# Nanobody mutations against a Sphingobacteriaceae DUF3892 domain-containing protein

Target, the DUF3892 domain-containing protein: MSNRITHIRMSAETGSAEHIVRVKGTNSNGNWENSVAEVITYLKAGYSFYVYAANRSINVTYQKSAAGNEYIKTEPDSTKKDNLLSLPRF

Starting nanobody, numbered sequentially like the target: DVQLVESGGGLVQPGGSLRLSCAASGDLSKLKRAGWYRQAPGKQRELVATILNSGRAGYADSVKGRFTISRDNAKNTVYLQMNSLRPEDTAVYYCNARPDGSVLYDFGYWGQGTLVTVSS

The two are predicted to dock like this:
């Protein structure tokens, strides 16, 4: 089972993946919403998250910022912008 | 049908410890993912810890290093060892178990909760 992220909420009107604070998504069982902190807790326990962008599924992982705060990101691809940032806001 | 029953809650002083148990009425080994959530008065239910059949676990930052989740499939039980308890840990604690990695809140089986009160 993998959990698709479909929408993001940003802490600021502009920003990087570090400013994503909440996400919405779907899976075969329905629609869900979680804080980024909860997503990271699930990721650490081996749950799977992905985005659908550029006509493909791209895995979501987490990383620690220089300040030590954890945030979610997509695995790198050929784009310069994180694929999470292309998702609709809510 | 699986029923989950939490126990082990109670009143405890700051710095104290409690061990929560979640007894499953069915075969827990078929529920590959289990977790503990909590809900404080006036707050939304939040994930505290989650664990796979393999024993791989994840913890909310607020409890990391103080709480330990474990599961014993032979006893059909999930545990939460809570150490160094603080007043902000006061909540009703709910057990959840599910067959797959859905993060949908309503998915799987939920217990009725056990109250933990941390107060001097």

All structures and binding outcomes described here were computed, and none was measured in an experiment.

## R56Q, A57G and L104M

The candidate carrying R56Q, A57G and L104M was far less likely to bind, by the model, than the starting nanobody, which remained the reference. In CDR2, Arg56 had hydrogen-bonded to the backbone of target Leu43 and Lys44, while Ala57 only grazed the same helix. In CDR3, Leu104 had lain against target residues Asn29 through Trp32. No reliable complex emerged, so the three effects could not be separated.

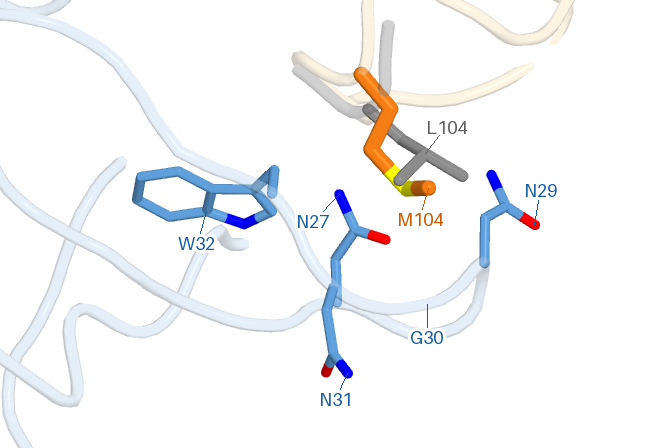
L104M beside target Asn27 and Asn29 through Trp32, with the old side chain gray, the new one orange and target residues blue. These views use one predicted model apiece and draw its polar contacts as dashes; the text goes by what most predictions agree on, which may be fewer bonds.

## L104S and F107Y

Predicted affinity increased with L104S and F107Y, both in CDR3. Where leucine had only packed, Ser104 formed hydrogen bonds to target Asn27 and the backbone of Gly30, while still touching Asn29. Tyr107 rested on Asn29 as phenylalanine had, and binder Ser102 gained a hydrogen bond to that residue. A small hydroxyl plausibly suited this asparagine-rich surface better than leucine, although neither mutation was tested alone. The candidate became the reference.

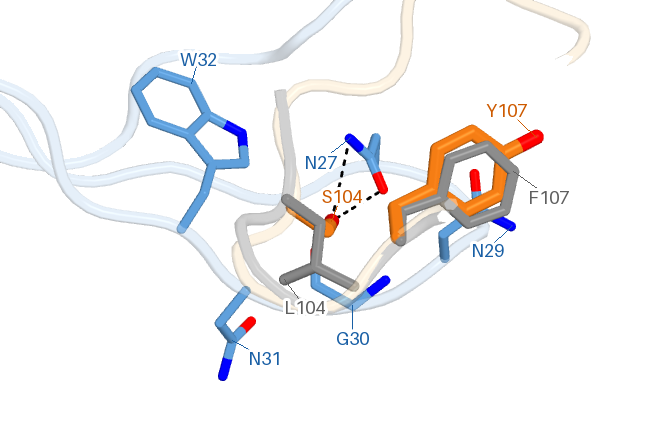
L104S and F107Y near target Asn27, Asn29 and Gly30.

## R33L, G58R and Y107Q

Combining R33L, G58R and Y107Q decreased predicted affinity sharply, and the reference stood. Arg33 in CDR1 had leaned on target Tyr47, and Tyr107 on target Asn29. Gly58 in CDR2 had lightly brushed target Thr41, Lys44 and Ala45. An arginine there may have crowded the helix and faced the like charge of Lys44, but the model could not place this candidate with confidence.

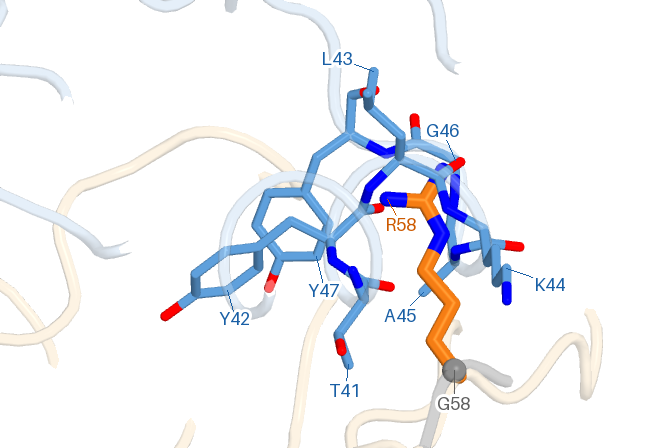
G58R, overlaid on the reference's pose, beside target Thr41 through Tyr47.

## R56F

On its own, R56F made the nanobody much less likely to bind, by the model, and it was dropped. Phe56 still packed against target Lys44 and Ala45, but it lost arginine's contact with Gly46 and both backbone hydrogen bonds, to Leu43 and Lys44. These residues lie at the end of a helix, where exposed carbonyls readily accept hydrogen bonds from a guanidinium group. The result suggested that packing could not replace this capping interaction.

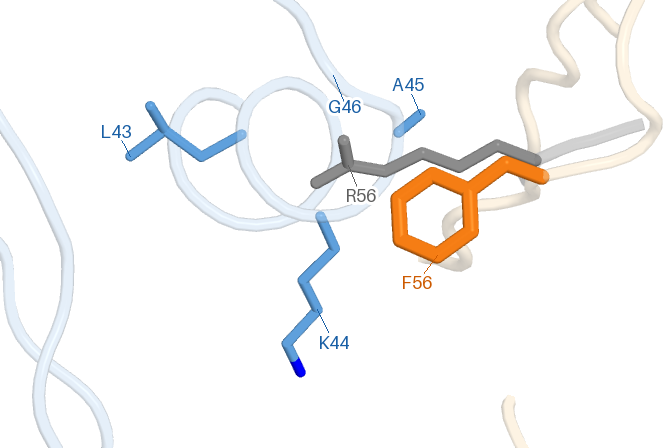
R56F at target Leu43, Lys44, Ala45 and Gly46.

## R56I and Y105T

A large decrease in predicted affinity followed R56I and Y105T, leaving the reference in place. The binding mode was too uncertain to interpret. Tyr105 in CDR3 had made only glancing contact with target Asn31, whereas isoleucine at 56, like phenylalanine, had no side-chain donor for the helix end. Losing arginine was a plausible cause, though Y105T may have contributed.

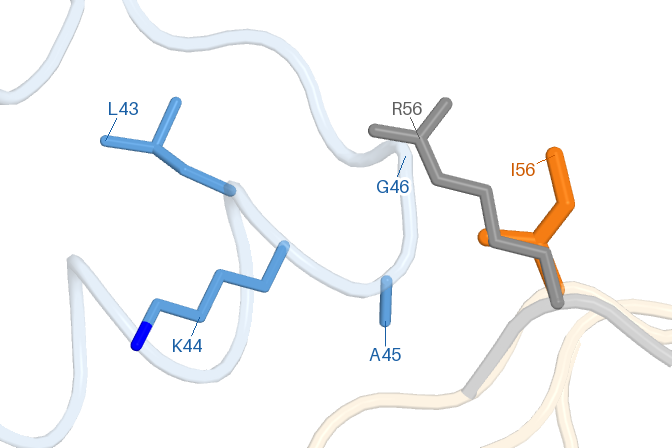
R56I next to target Leu43 through Gly46.

## Y59Q and Y107T

With Y59Q and Y107T, binding became far less likely in the model, and neither mutation was kept. Tyr59 in CDR2 had bonded to target Thr41 through its own backbone, which glutamine could also do in principle. Tyr107 had covered target Asn29. The rings may have supported their loops or supplied useful surface, but no dependable structure was available to show this.

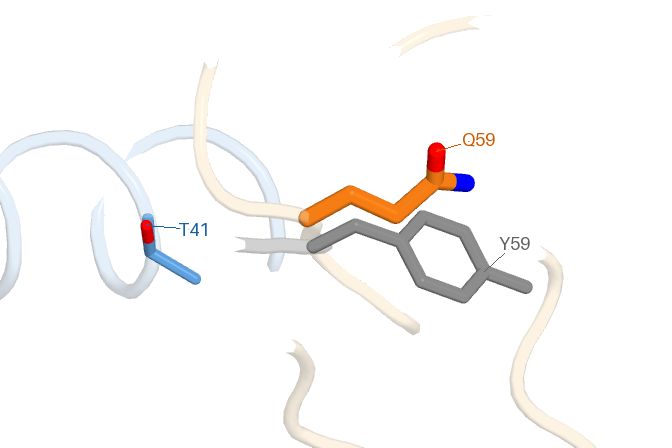
Y59Q beside target Thr41.

## T50Y

Predicted affinity fell steeply with the single CDR2 mutation T50Y, so the reference was unchanged. Thr50 had formed a hydrogen bond to target Tyr47, and the candidate found no convincing pose. Tyrosine retains a hydroxyl but holds it much farther from the backbone, on a bulky ring that probably did not fit here.

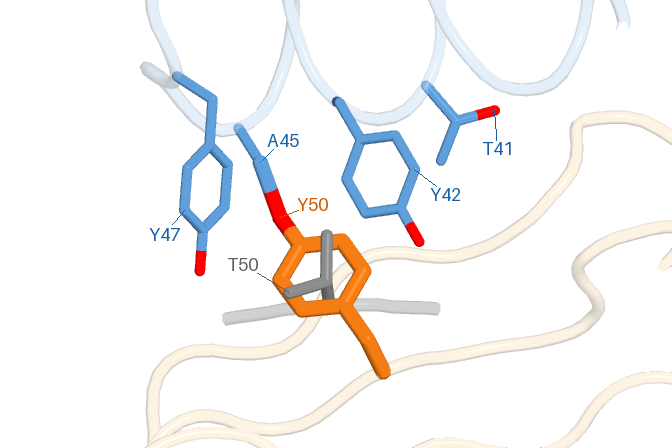
T50Y among target Thr41, Tyr42, Ala45 and Tyr47.

## S102Y and S104R

The CDR3 pair S102Y and S104R was much less likely to bind, by the model, and was set aside. Both serines had hydrogen-bonded to target Asn27, with Ser102 also reaching Asn29 and Ser104 the Gly30 backbone. Two large side chains could have disrupted this short-range network, although the candidate's placement remained unresolved.

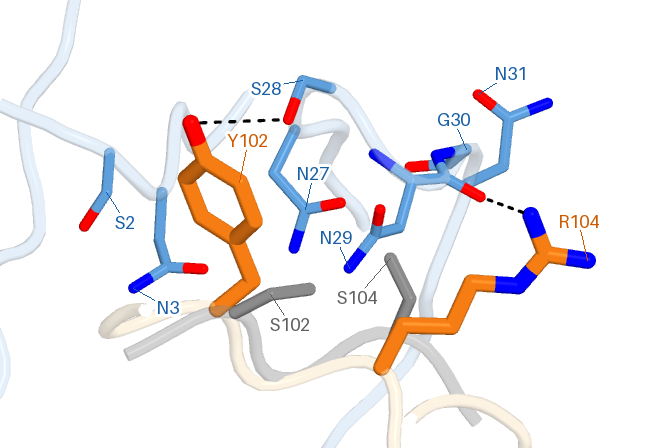
S102Y and S104R near target Asn3 and Asn27 through Asn31.

## G101E

G101E decreased predicted affinity, and the reference kept its CDR3 glycine. Glu101 preserved the backbone hydrogen bond to target Asn3, added one to the backbone of Ser48, and packed on Met1, Tyr47 and Ser48. Elsewhere, binder Leu52 lost its packing on target Ala45. The added contacts did not explain the decrease; partly burying a charge or restricting the loop may have cost more than they returned.

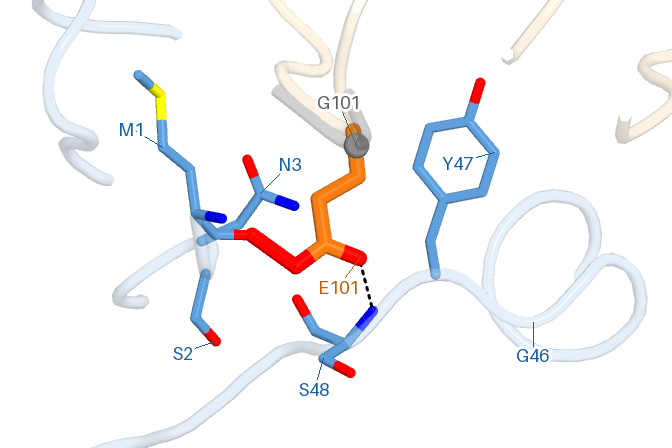
G101E with target Met1, Asn3, Tyr47 and Ser48.

## G101P and S102Q

Together, G101P and S102Q lowered predicted affinity greatly and were not carried forward. Gly101 had made a backbone bond to target Asn3, and Ser102 had bonded to target Asn27 and Asn29. Proline constrains the backbone and lacks an amide hydrogen, while glutamine reaches farther than serine. Either could have upset the loop, for which the model offered no trustworthy position.

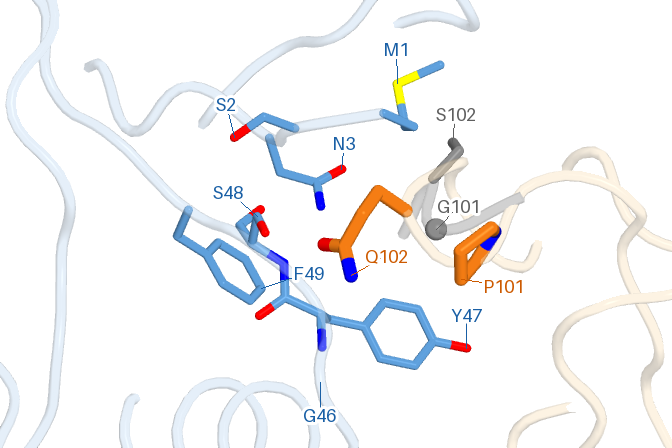
G101P and S102Q, overlaid on the reference's pose, near target Met1 through Asn3 and Gly46 through Phe49.

## V103P

The nanobody was more likely to bind, by the model, with V103P, and this candidate became the reference. Like valine, Pro103 in CDR3 packed against target Asn3, Trp32, Tyr42 and Phe49. It gave up contact with Tyr47 and exchanged a backbone hydrogen bond to Asn3 for one to Asn34. Its compact ring probably suited the aromatic cluster while stiffening the loop.

Other binder residues adjusted. Arg33 gained a hydrogen bond to the target's Ala45 backbone, and Tyr105 settled against target Glu38. Thr50 traded its bond to target Tyr47 for packing on Tyr42, and Ser102 lost its bond to target Asn29.

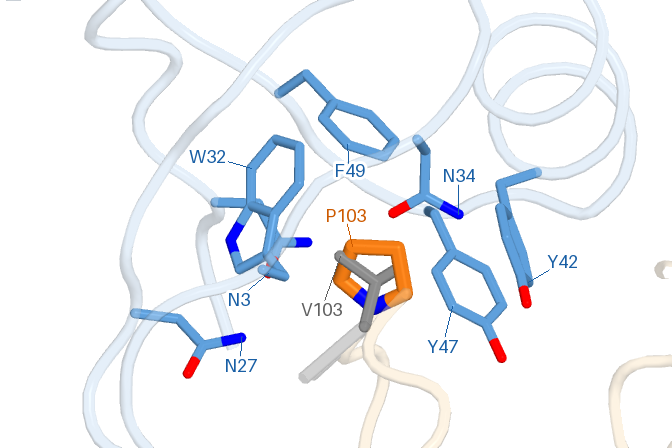
V103P among target Asn3, Trp32, Asn34, Tyr42, Tyr47 and Phe49.

## R33I and G58T

Predicted affinity decreased markedly with R33I and G58T, and the reference held. Ile33 still touched target Tyr47 but could not reproduce arginine's bond to the Ala45 backbone. Thr58 pressed against target Thr41, Lys44 and Ala45, which glycine had merely skimmed. Binder Arg56 lost its bond to target Leu43 and its packing on Ala45, and binder Thr50 came off target Tyr42. Added bulk at 58 may have displaced CDR2, but the lost donor at 33 was also a possible cause.

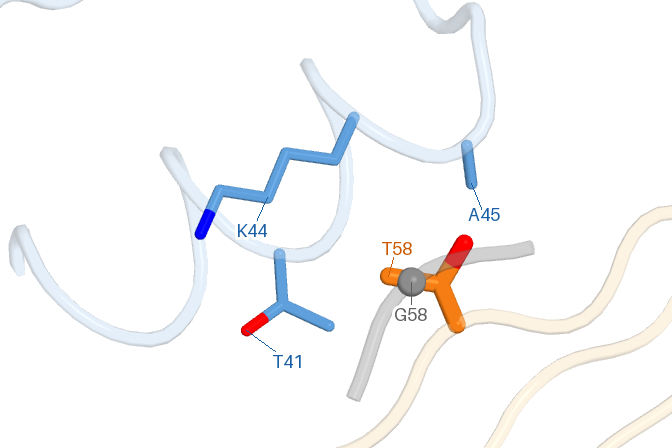
G58T against target Thr41, Lys44 and Ala45.

## R98P and S102D

The model rated the candidate with R98P and S102D far less likely to bind, and it was discarded without yielding a credible complex. Arg98 had scarcely met target Tyr42 and Tyr47, so proline may have acted through the shape of CDR3. Ser102 had touched target Met1 and bonded to Asn27, and aspartate replaced its hydroxyl with a charged group that normally only accepts hydrogen bonds.

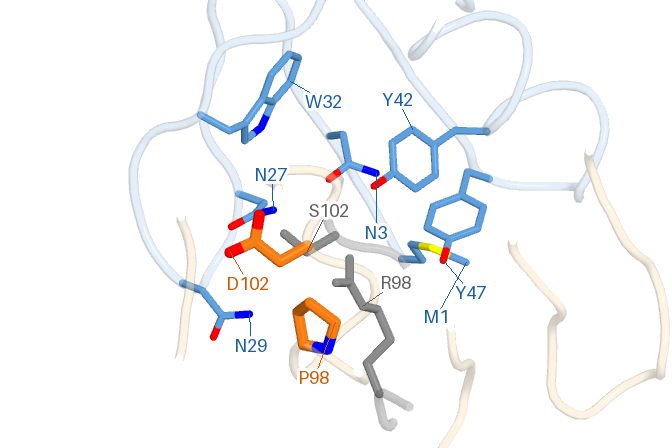
R98P and S102D near target Met1, Asn27, Asn29, Tyr42 and Tyr47.

## T50I, D100E and S102D

T50I, D100E and S102D produced a large decrease in predicted affinity, so the reference stayed. The whole pose shifted. Ile50 moved from target Tyr42 to Glu38 and Thr41. In CDR3, Glu100 lost aspartate's packing and hydrogen bond at target Met1, and Asp102 bonded to target Asn29 and Tyr42 instead of Asn27.

Binder Arg33 left target Ala45 and Tyr47, forming a salt bridge with Glu38 and a hydrogen bond to Tyr42, while framework Tyr37 lost its own bond to target Tyr42. The new contacts apparently did not compensate for the original arrangement.

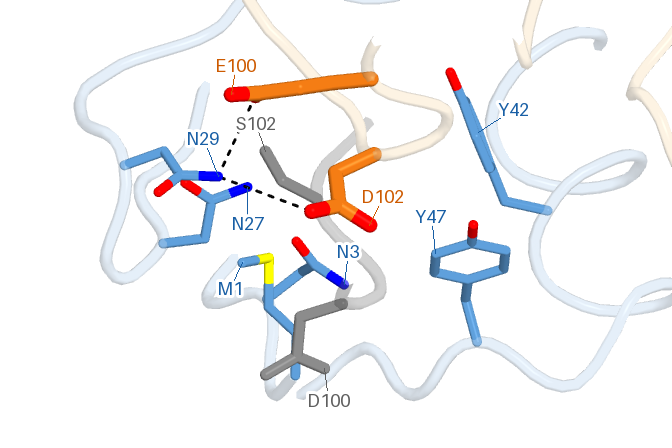
D100E and S102D with target Met1, Asn27, Asn29, Tyr42 and Tyr47.

## Y105P

Y105P alone left the nanobody far less likely to bind, by the model, and tyrosine was retained. In this reference, Tyr105 both packed against and hydrogen-bonded to target Glu38. Proline could not reach out with a donor in that way, and it may also have distorted CDR3. Without a well-defined complex, these explanations could not be distinguished.

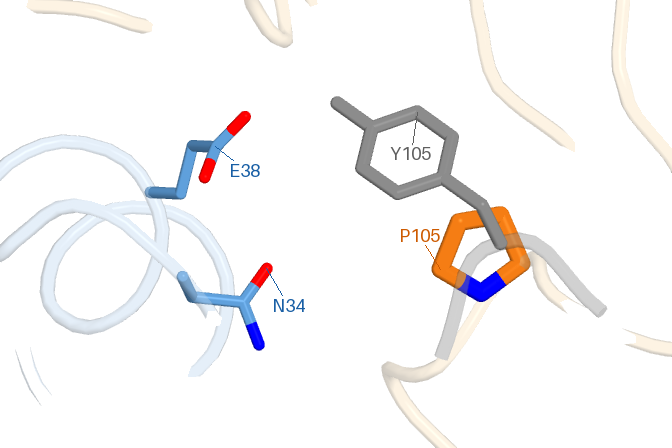
Y105P near target Asn34 and Glu38.

## R33Y, L52S and S54R

Predicted affinity increased with R33Y, L52S and S54R, making this candidate the reference. Tyr33 kept the packing on target Tyr47 and hydrogen-bonded to the backbone of Gly46, where arginine had used Ala45. In CDR2, position 52 only brushed target Ala45 before and after, and position 54 had no persistent contact in either form. The contacts pointed to tyrosine's pairing of a ring with a donor, but no candidate isolated its contribution.

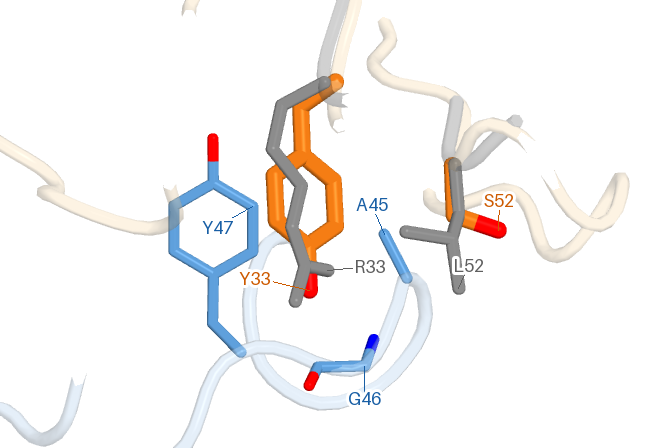
R33Y and L52S beside target Ala45, Gly46 and Tyr47.

## T50I and D100M

With T50I and D100M, predicted affinity was essentially unchanged, and the reference was kept. Ile50 packed on target Tyr47 as well as Tyr42. Met100 stayed against target Met1 but lost aspartate's hydrogen bond, and binder Ser102 gained a backbone bond to target Tyr47. Gains and losses may have cancelled. Isoleucine was tolerated in this setting, suggesting that T50I was not the sole cause of the earlier pose shift.

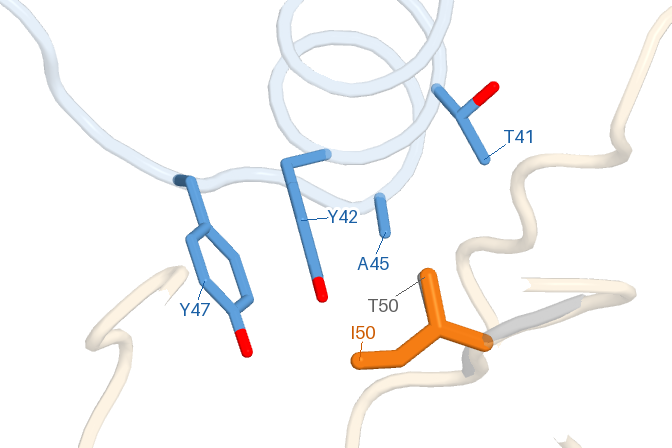
T50I among target Thr41, Tyr42, Ala45 and Tyr47.

## What the predictions favored

The best design carried R33Y, L52S, S54R, V103P, L104S and F107Y. It had a confidently modelled interface and was far more likely to bind, by the model, than the starting nanobody.

Final sequence: DVQLVESGGGLVQPGGSLRLSCAASGDLSKLKYAGWYRQAPGKQRELVATISNRGRAGYADSVKGRFTISRDNAKNTVYLQMNSLRPEDTAVYYCNARPDGSPSYDYGYWGQGTLVTVSS

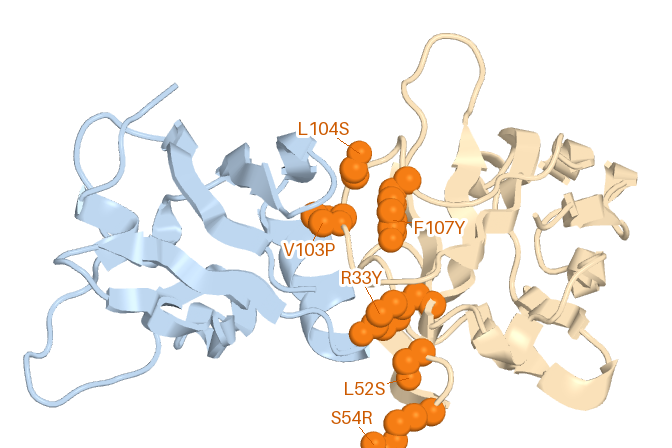
The final complex, with the target pale blue, the binder pale orange and side chains that differ from the start as orange spheres.

Along the target helix from Glu38 to Ala45 and the following loop, the predictions favored well-placed hydrogen-bond donors. Single mutations supported binder Arg56 at the helix end and Tyr105 against target Glu38. Position 33 did best as tyrosine, which combined packing on target Tyr47 with a bond to the target backbone. Framework Tyr37 and Leu47 and the backbone of Tyr59 also held the helix, and position 50 accepted threonine or isoleucine.

In CDR3, the predictions favored compact residues: glycine at 101, proline at 103 against the target's aromatic cluster, and serine at 102 beside target Asn27. Ser104 and Tyr107 arrived together, though only Tyr107 remained among the final design's main contacts. Position 100 could meet target Met1 as aspartate or methionine.

The clearest things to avoid were losing Arg56, a bulky ring at 50, glutamate at 101 and proline at 105. Every candidate that replaced Gly58, Ser102 or Tyr107 also had much lower predicted affinity, always alongside other mutations. Two like-charge pairs remained untested: binder Asp61 near target Glu70, and binder Lys64 near target Lys44.